Engineer: A phenylalanine, right after a proline in a helix, marks this site on our target, an archaeal NYN domain-containing protein.

The target sequence is MTLFAEHPYNRVMVFIDYRNIYEGCRFFEEYLGMDLFRLTQILVGTRDLIGAYIFDGKLPSSGGGDATVRMHNKFREQGFRVIARESLAIRDGKVVQKEVDVSLACEMLEHALLNHFDVAIVISGDRDFVPAMQKVQAAGKRVEVAAFEDVYNEECKRVADIYYLLDDIPFLILSNPSDAGEGPYE

The starting design, a 66-residue helical minibinder, is MSEEELKKLMREVKKITKKTVKEMVEEEGMEEREVAHNLPELIKDEEGKKLFKNYKKVLKEFRKSQ

The two are predicted to dock like this:
Amino acid sequence: MTLFAEHPYNRVMVFIDYRNIYEGCRFFEEYLGMDLFRLTQILVGTRDLIGAYIFDGKLPSSGGGDATVRMHNKFREQGFRVIARESLAIRDGKVVQKEVDVSLACEMLEHALLNHFDVAIVISGDRDFVPAMQKVQAAGKRVEVAAFEDVYNEECKRVADIYYLLDDIPFLILSNPSDAGEGPYE
Amino acid sequence: MSEEELKKLMREVKKITKKTVKEMVEEEGMEEREVAHNLPELIKDEEGKKLFKNYKKVLKEFRKSQ
């Protein structure tokens, strides 16, 4: 062992923007499901996973809320910390998401400033996270990003220390169609 | 492209991807994370390269039609 022993970037925290990655994998919904547990395992690799968060929204009223709750509970059983807020709204017939972005950014930046991780892995292509990513980098941490091309802003790719294109590894992170049978927002 | 042709393409892409991951991890000592970052470039087989290009093209076309 030397005075300059390695380990500068071994502690990893993962922050998942569920809506973004769900929208990006719609092509596979009928044939393959999305396996966030496997995706997290691949992206973390042999490093130390300190915590993994899934950020999602809920509609204020729902007959569909039961499916979302079951999905969130399955994630919790896998070890994810699920932060779900009533942050989805229907505007002109479309679902709009706002507060989930703020929750993710605040959580990530707080952990960075408290020195809880060396690397943040942001699973989202939303450019709204770029300012938070840059603040995490200014705190001496690294930021890695992963998303599907369809939802991947180029600024996220440019700012990240490493970026992953999930379109290139669908079989390592997607499961059988039976596992993907329930849509969380419908 | 028919739904059967798409399913067949996905099975073939899965096969070449798993083969490539196995080769890189077991023979070259790469981590899965490293393979995930470089996967298209790590496919050595010319048939596999063409297959992956076709998959990416089909994926783009499908997304545009949605």

Analyst: Every structure and binding effect here is computed, not measured. Each mutant is built from the running best and compared with it. Mutated residues are the binder's, and the partners they touch are the target's.

Engineer: Arg63, in helix 3, forms a salt bridge with Asp167, touches Asp150 and hydrogen-bonds to Gly24's backbone. Does Arg63 to Tyr weaken the interaction?

Analyst: No, the predicted interaction is essentially unaffected, so the starting design stays. Tyrosine lies against Glu149 and Asp150 and hydrogen-bonds to Asp167, which may compensate for the lost bridge.

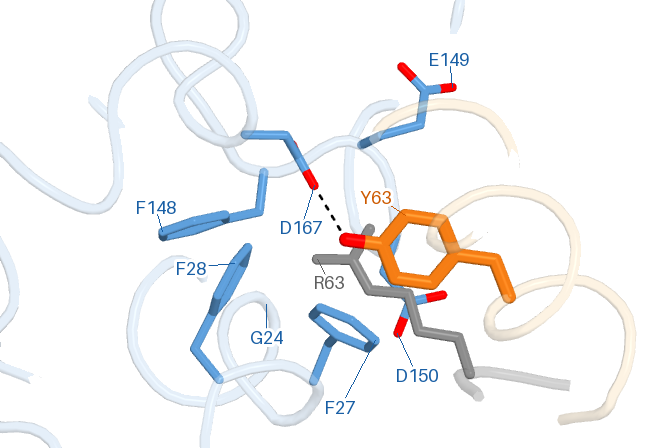
Arg63 to Tyr, with the old side chain gray, the new one orange and target residues, including Asp150 and Asp167, blue. These views use one predicted model apiece and draw its polar contacts as dashes; the text follows the consensus of the predictions, so the two can differ.

Engineer: Lys56, also in helix 3, pairs with Asp168. Does Lys56 to Asp disrupt association?

Analyst: Yes, modelled association is severely disrupted, with no reliable placement for the binder. Swapping a salt bridge for two facing acids probably creates repulsion.

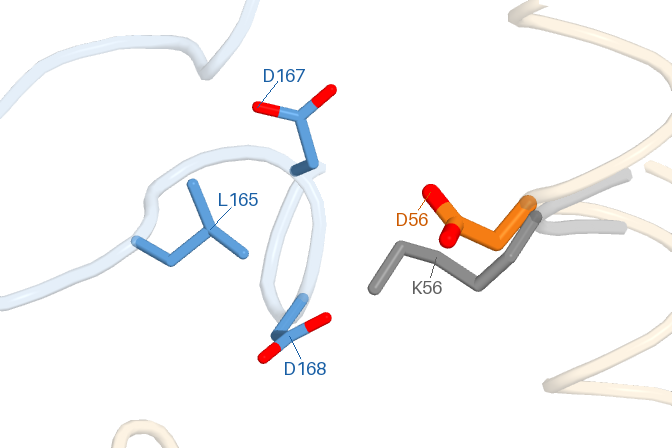
Lys56 to Asp, overlaid on the earlier pose near target Asp167 and Asp168.

Engineer: Characterise Arg33 to Glu, Lys56 to Ile and Leu59 to Val together. Arg33, in helix 2, touches Leu43, Arg47 and Tyr164; Lys56 bridges to Asp168; Leu59 meets Phe27, Phe28 and Asp167.

Analyst: Unfavourable: predicted binding suffers greatly, and no dependable complex emerges. Losing the bridge may contribute, but no mutation is isolated.

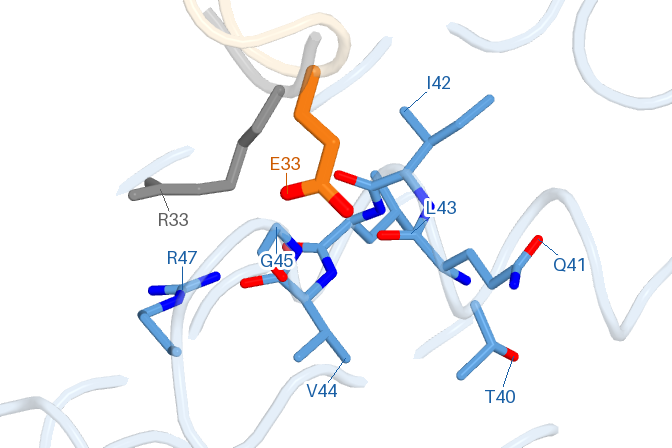
Arg33 to Glu, overlaid on the earlier pose near target Leu43 and Arg47.

Engineer: Loop residue Glu31 hydrogen-bonds to Thr46, Glu32 pairs with Arg38, and Phe52 rests on Asp168. Do Glu31 to Pro, Glu32 to Phe and Phe52 to Tyr weaken the interaction?

Analyst: Yes, they are predicted to weaken it sharply, leaving the binder's position uncertain. Two acids with polar partners disappear, though any of the mutations could be responsible.

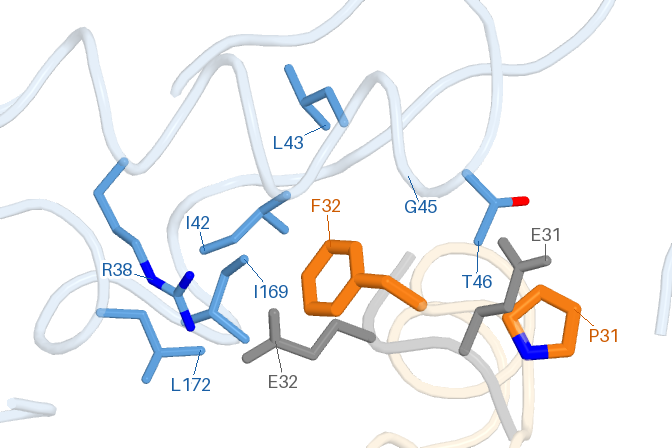
Glu31 to Pro and Glu32 to Phe near target Arg38 and Thr46.

Engineer: Does Glu31 to Asp alone, at that Thr46 hydrogen bond, disrupt association?

Analyst: Yes, computed association is badly disrupted, and no trustworthy arrangement appears. The charge is unchanged, so the shorter side chain plausibly lacks the reach.

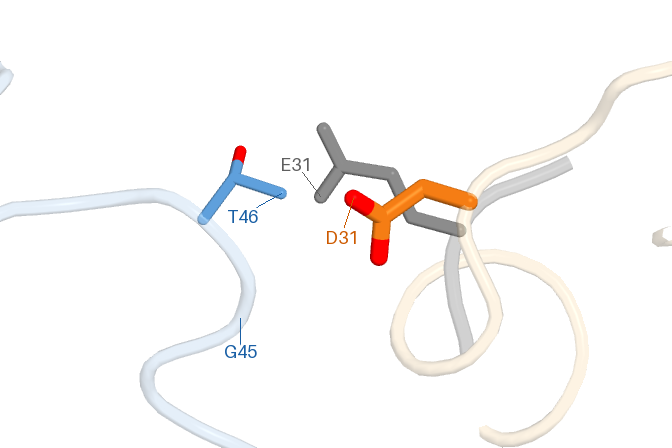
Glu31 to Asp, overlaid on the earlier pose beside target Gly45 and Thr46.

Engineer: Lys14, in helix 1, leans on Phe171. Characterise Lys14 to Ile.

Analyst: Favourable: predicted binding improves, and this becomes the running best. Isoleucine covers both Pro170 and Phe171, whose rings probably suit a branched hydrocarbon better than a flexible, charged chain.

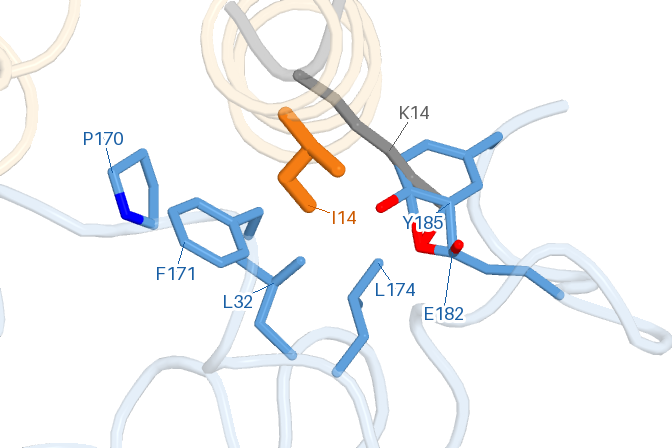
Lys14 to Ile beside target Pro170 and Phe171.

Engineer: Lys7 grazes Glu30 and Tyr31, Arg33 still meets Leu43, Arg47 and Tyr164, and Arg63 now contacts Gly24, Phe27 and Asp150. Do Lys7 to Trp, Arg33 to Glu and Arg63 to Met weaken the interaction?

Analyst: Yes, the modelled interaction is far weaker. Without a credible bound structure, contacts cannot say which mutation matters.

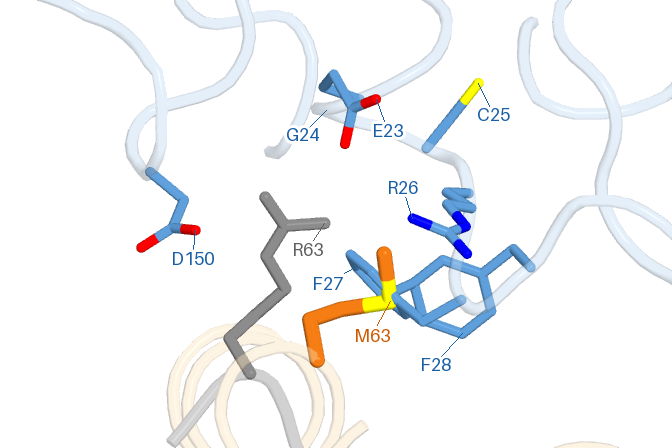
Arg63 to Met, overlaid on the earlier pose near target Gly24, Phe27 and Asp150.

Engineer: Phe52, in helix 3, rests on Asp168. Does Phe52 to Tyr alone disrupt association?

Analyst: Yes, predicted association is heavily disrupted. Tyrosine gains hydrogen bonds to Asp168, but binder His37 loses its bond to Tyr163's backbone. Accommodating the hydroxyl may shift the binder.

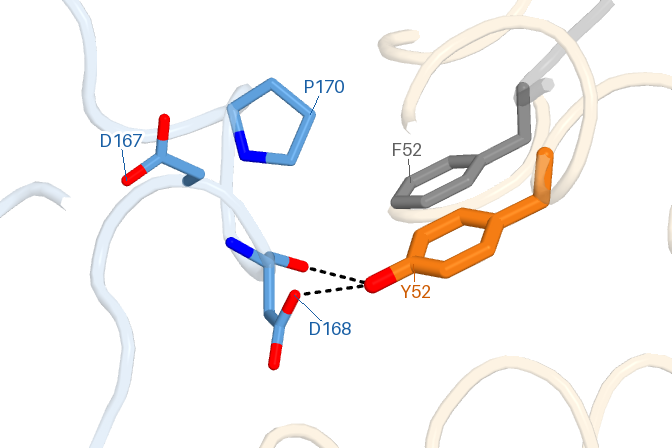
Phe52 to Tyr beside target Asp168.

Engineer: His37, in helix 2, makes that backbone bond and touches Tyr164. Characterise His37 to Leu.

Analyst: Unfavourable: computed binding suffers. Leucine still touches Tyr164, but its side chain cannot hydrogen-bond to the target strand, which likely explains the loss.

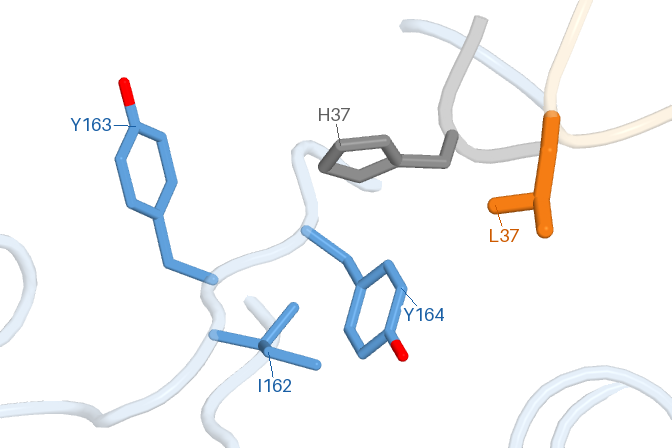
His37 to Leu beside target Tyr163 and Tyr164.

Engineer: Arg33 lies against Leu43, Arg47 and Tyr164, Pro40 against Asp168, and Phe62 against Phe27. Do Arg33 to Pro, Pro40 to Asp and Phe62 to Tyr weaken the interaction?

Analyst: Yes, the predicted weakening is large, with no convincing way to dock. Proline might distort helix 2, and aspartate might repel Asp168, but neither is tested separately.

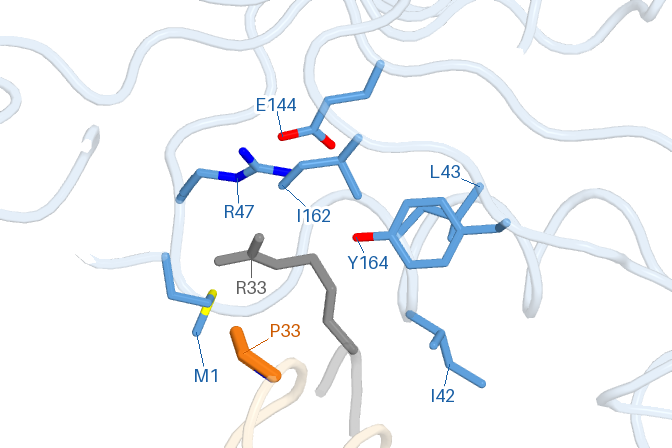
Arg33 to Pro, overlaid on the earlier pose near target Leu43, Arg47 and Tyr164.

Engineer: Does Phe62 to Tyr alone, at helix 3's contact with Phe27, disrupt association?

Analyst: No, modelled association is promoted, giving a new running best. The ring now meets Phe28, perhaps a better fit. The previous mutant's loss therefore probably involves its other mutations.

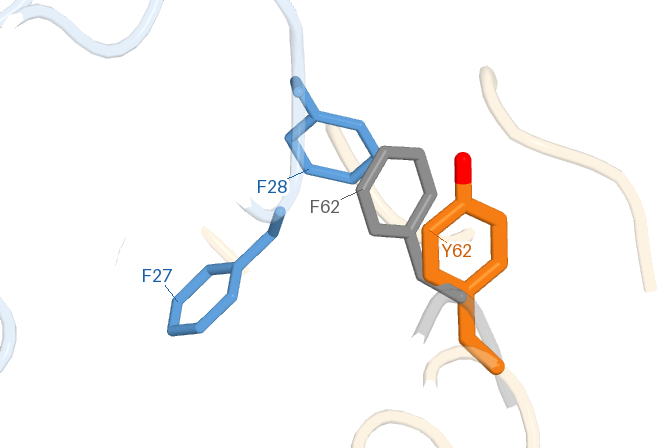
Phe62 to Tyr beside target Phe27 and Phe28.

Engineer: Lys18, in helix 1, touches Phe171. Characterise Lys18 to Tyr.

Analyst: Unfavourable: binding is expected to suffer. Tyrosine also touches Phe171, while binder His37 loses contact with Ile162. The contacts offer no clear explanation.

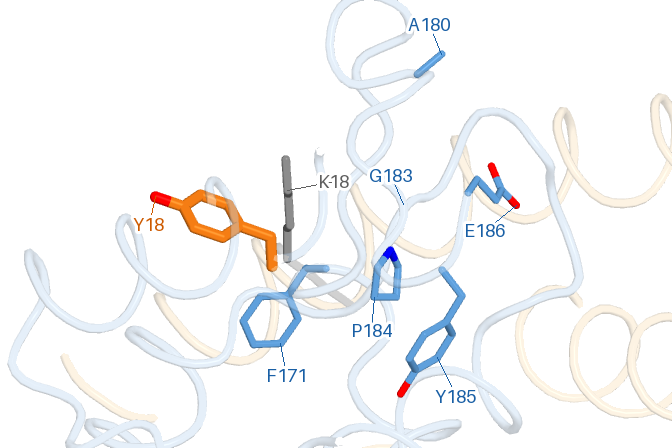
Lys18 to Tyr near target Phe171 and Tyr185.

Engineer: Glu3 currently touches Phe28, Met10 touches Phe27, and Leu39 meets Ile169 and Phe171. Do Glu3 to Lys, Met10 to Leu and Leu39 to Met weaken the interaction?

Analyst: No, the predicted interaction tightens, and all three join the running best. In helix 1, Lys3 forms a salt bridge with Glu29, and Leu10 spans Phe28 and Pro170. In helix 2, Met39 meets Asp168. Charge pairing and nonpolar packing may both help, but the credit belongs to the set.

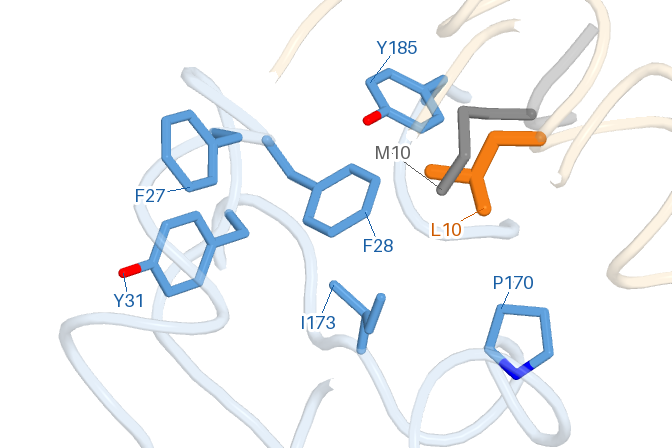
Met10 to Leu near target Phe27, Phe28 and Pro170.

Engineer: Phe52 still rests on Asp168. Does Phe52 to Arg disrupt association?

Analyst: Yes, computed association is severely disrupted. Arginine gains a salt bridge with Asp168, but binder Tyr55 loses its hold on Asp167's backbone and Pro170. As with tyrosine here, a longer, more polar side chain seems to unsettle other contacts.

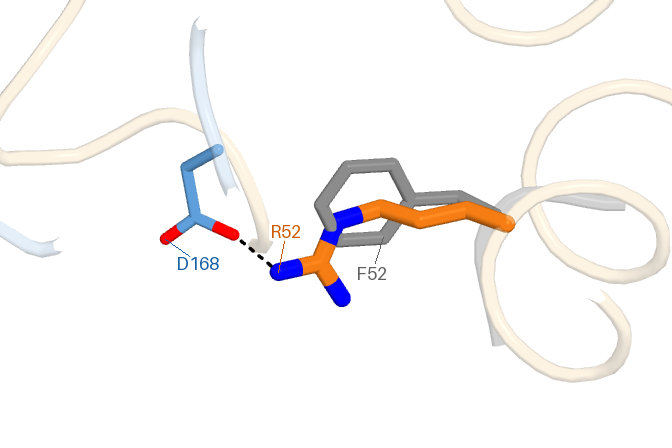
Phe52 to Arg beside target Asp168.

Engineer: Arg63 now touches Phe27 and Asp150 and bridges to Asp167. Characterise Arg63 to Trp.

Analyst: Unfavourable: predicted binding suffers greatly. Tryptophan contacts Gly24, Arg26, Phe27 and Asp150 but makes no bond to Asp167. The tolerated tyrosine has one, suggesting that this polar link matters more than bulk.

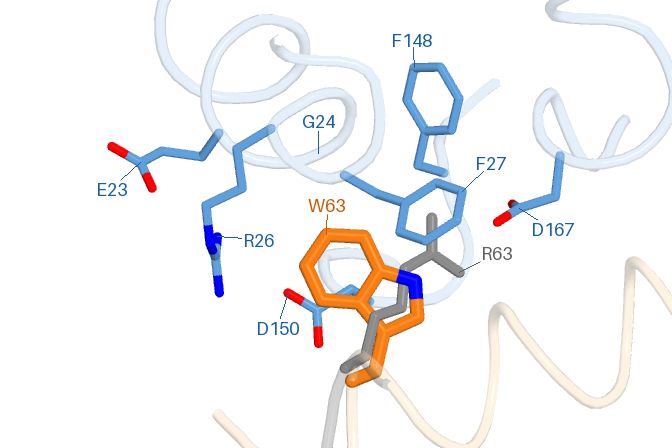
Arg63 to Trp near target Phe27, Asp150 and Asp167.

Engineer: In this running best, His37 touches Ile162 and Tyr164 and bonds to Tyr163's backbone. Does His37 to Leu weaken the interaction here?

Analyst: Yes, it sharply weakens the modelled interaction. Leucine keeps only Tyr164, and binder Glu31 loses its hydrogen bonds to Thr46, possibly explaining the larger penalty this time.

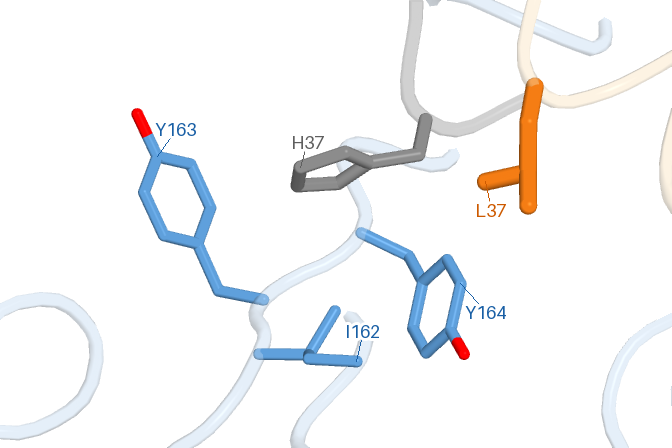
His37 to Leu beside target Ile162, Tyr163 and Tyr164.

Engineer: Which design is best overall?

Analyst: The one carrying Glu3 to Lys, Met10 to Leu, Lys14 to Ile, Leu39 to Met and Phe62 to Tyr. It is predicted to bind far better than the start, with a confidently modelled interface.

Its sequence is MSKEELKKLLREVIKITKKTVKEMVEEEGMEEREVAHNMPELIKDEEGKKLFKNYKKVLKEYRKSQ

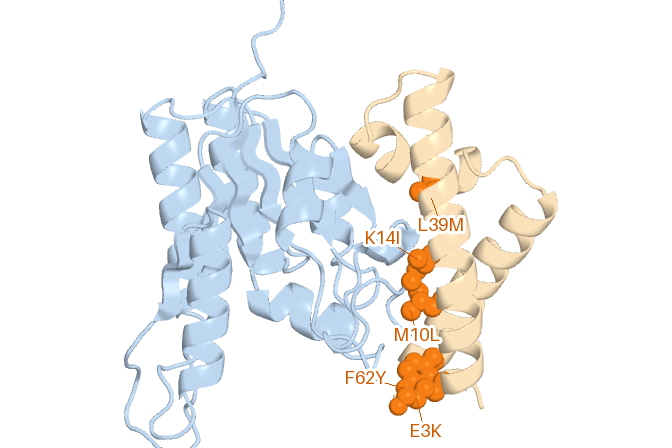
The final complex, with the target pale blue, the binder pale orange and side chains that differ from the start as orange spheres.

Engineer: What does this target want from a binder?

Analyst: The predictions favour nonpolar packing on its rings: Ile14 against target Pro170 and Phe171, and Tyr62 by target Phe27 and Phe28. Binder Lys3, Leu10 and Met39 are supported only as a group.

They also favour precisely placed polar side chains on the binder: Glu31 long enough to reach Thr46, His37 bonding to Tyr163's backbone, positive Lys56 facing Asp168, and arginine or tyrosine at position 63 engaging Asp167. Position 52 does best as phenylalanine.

They disfavour shortening Glu31, an acid at 56, leucine at 37, tyrosine at 18 and tryptophan at 63. Tyrosine and arginine at 52 also fare poorly, since a new polar bond can apparently cost more elsewhere than it adds.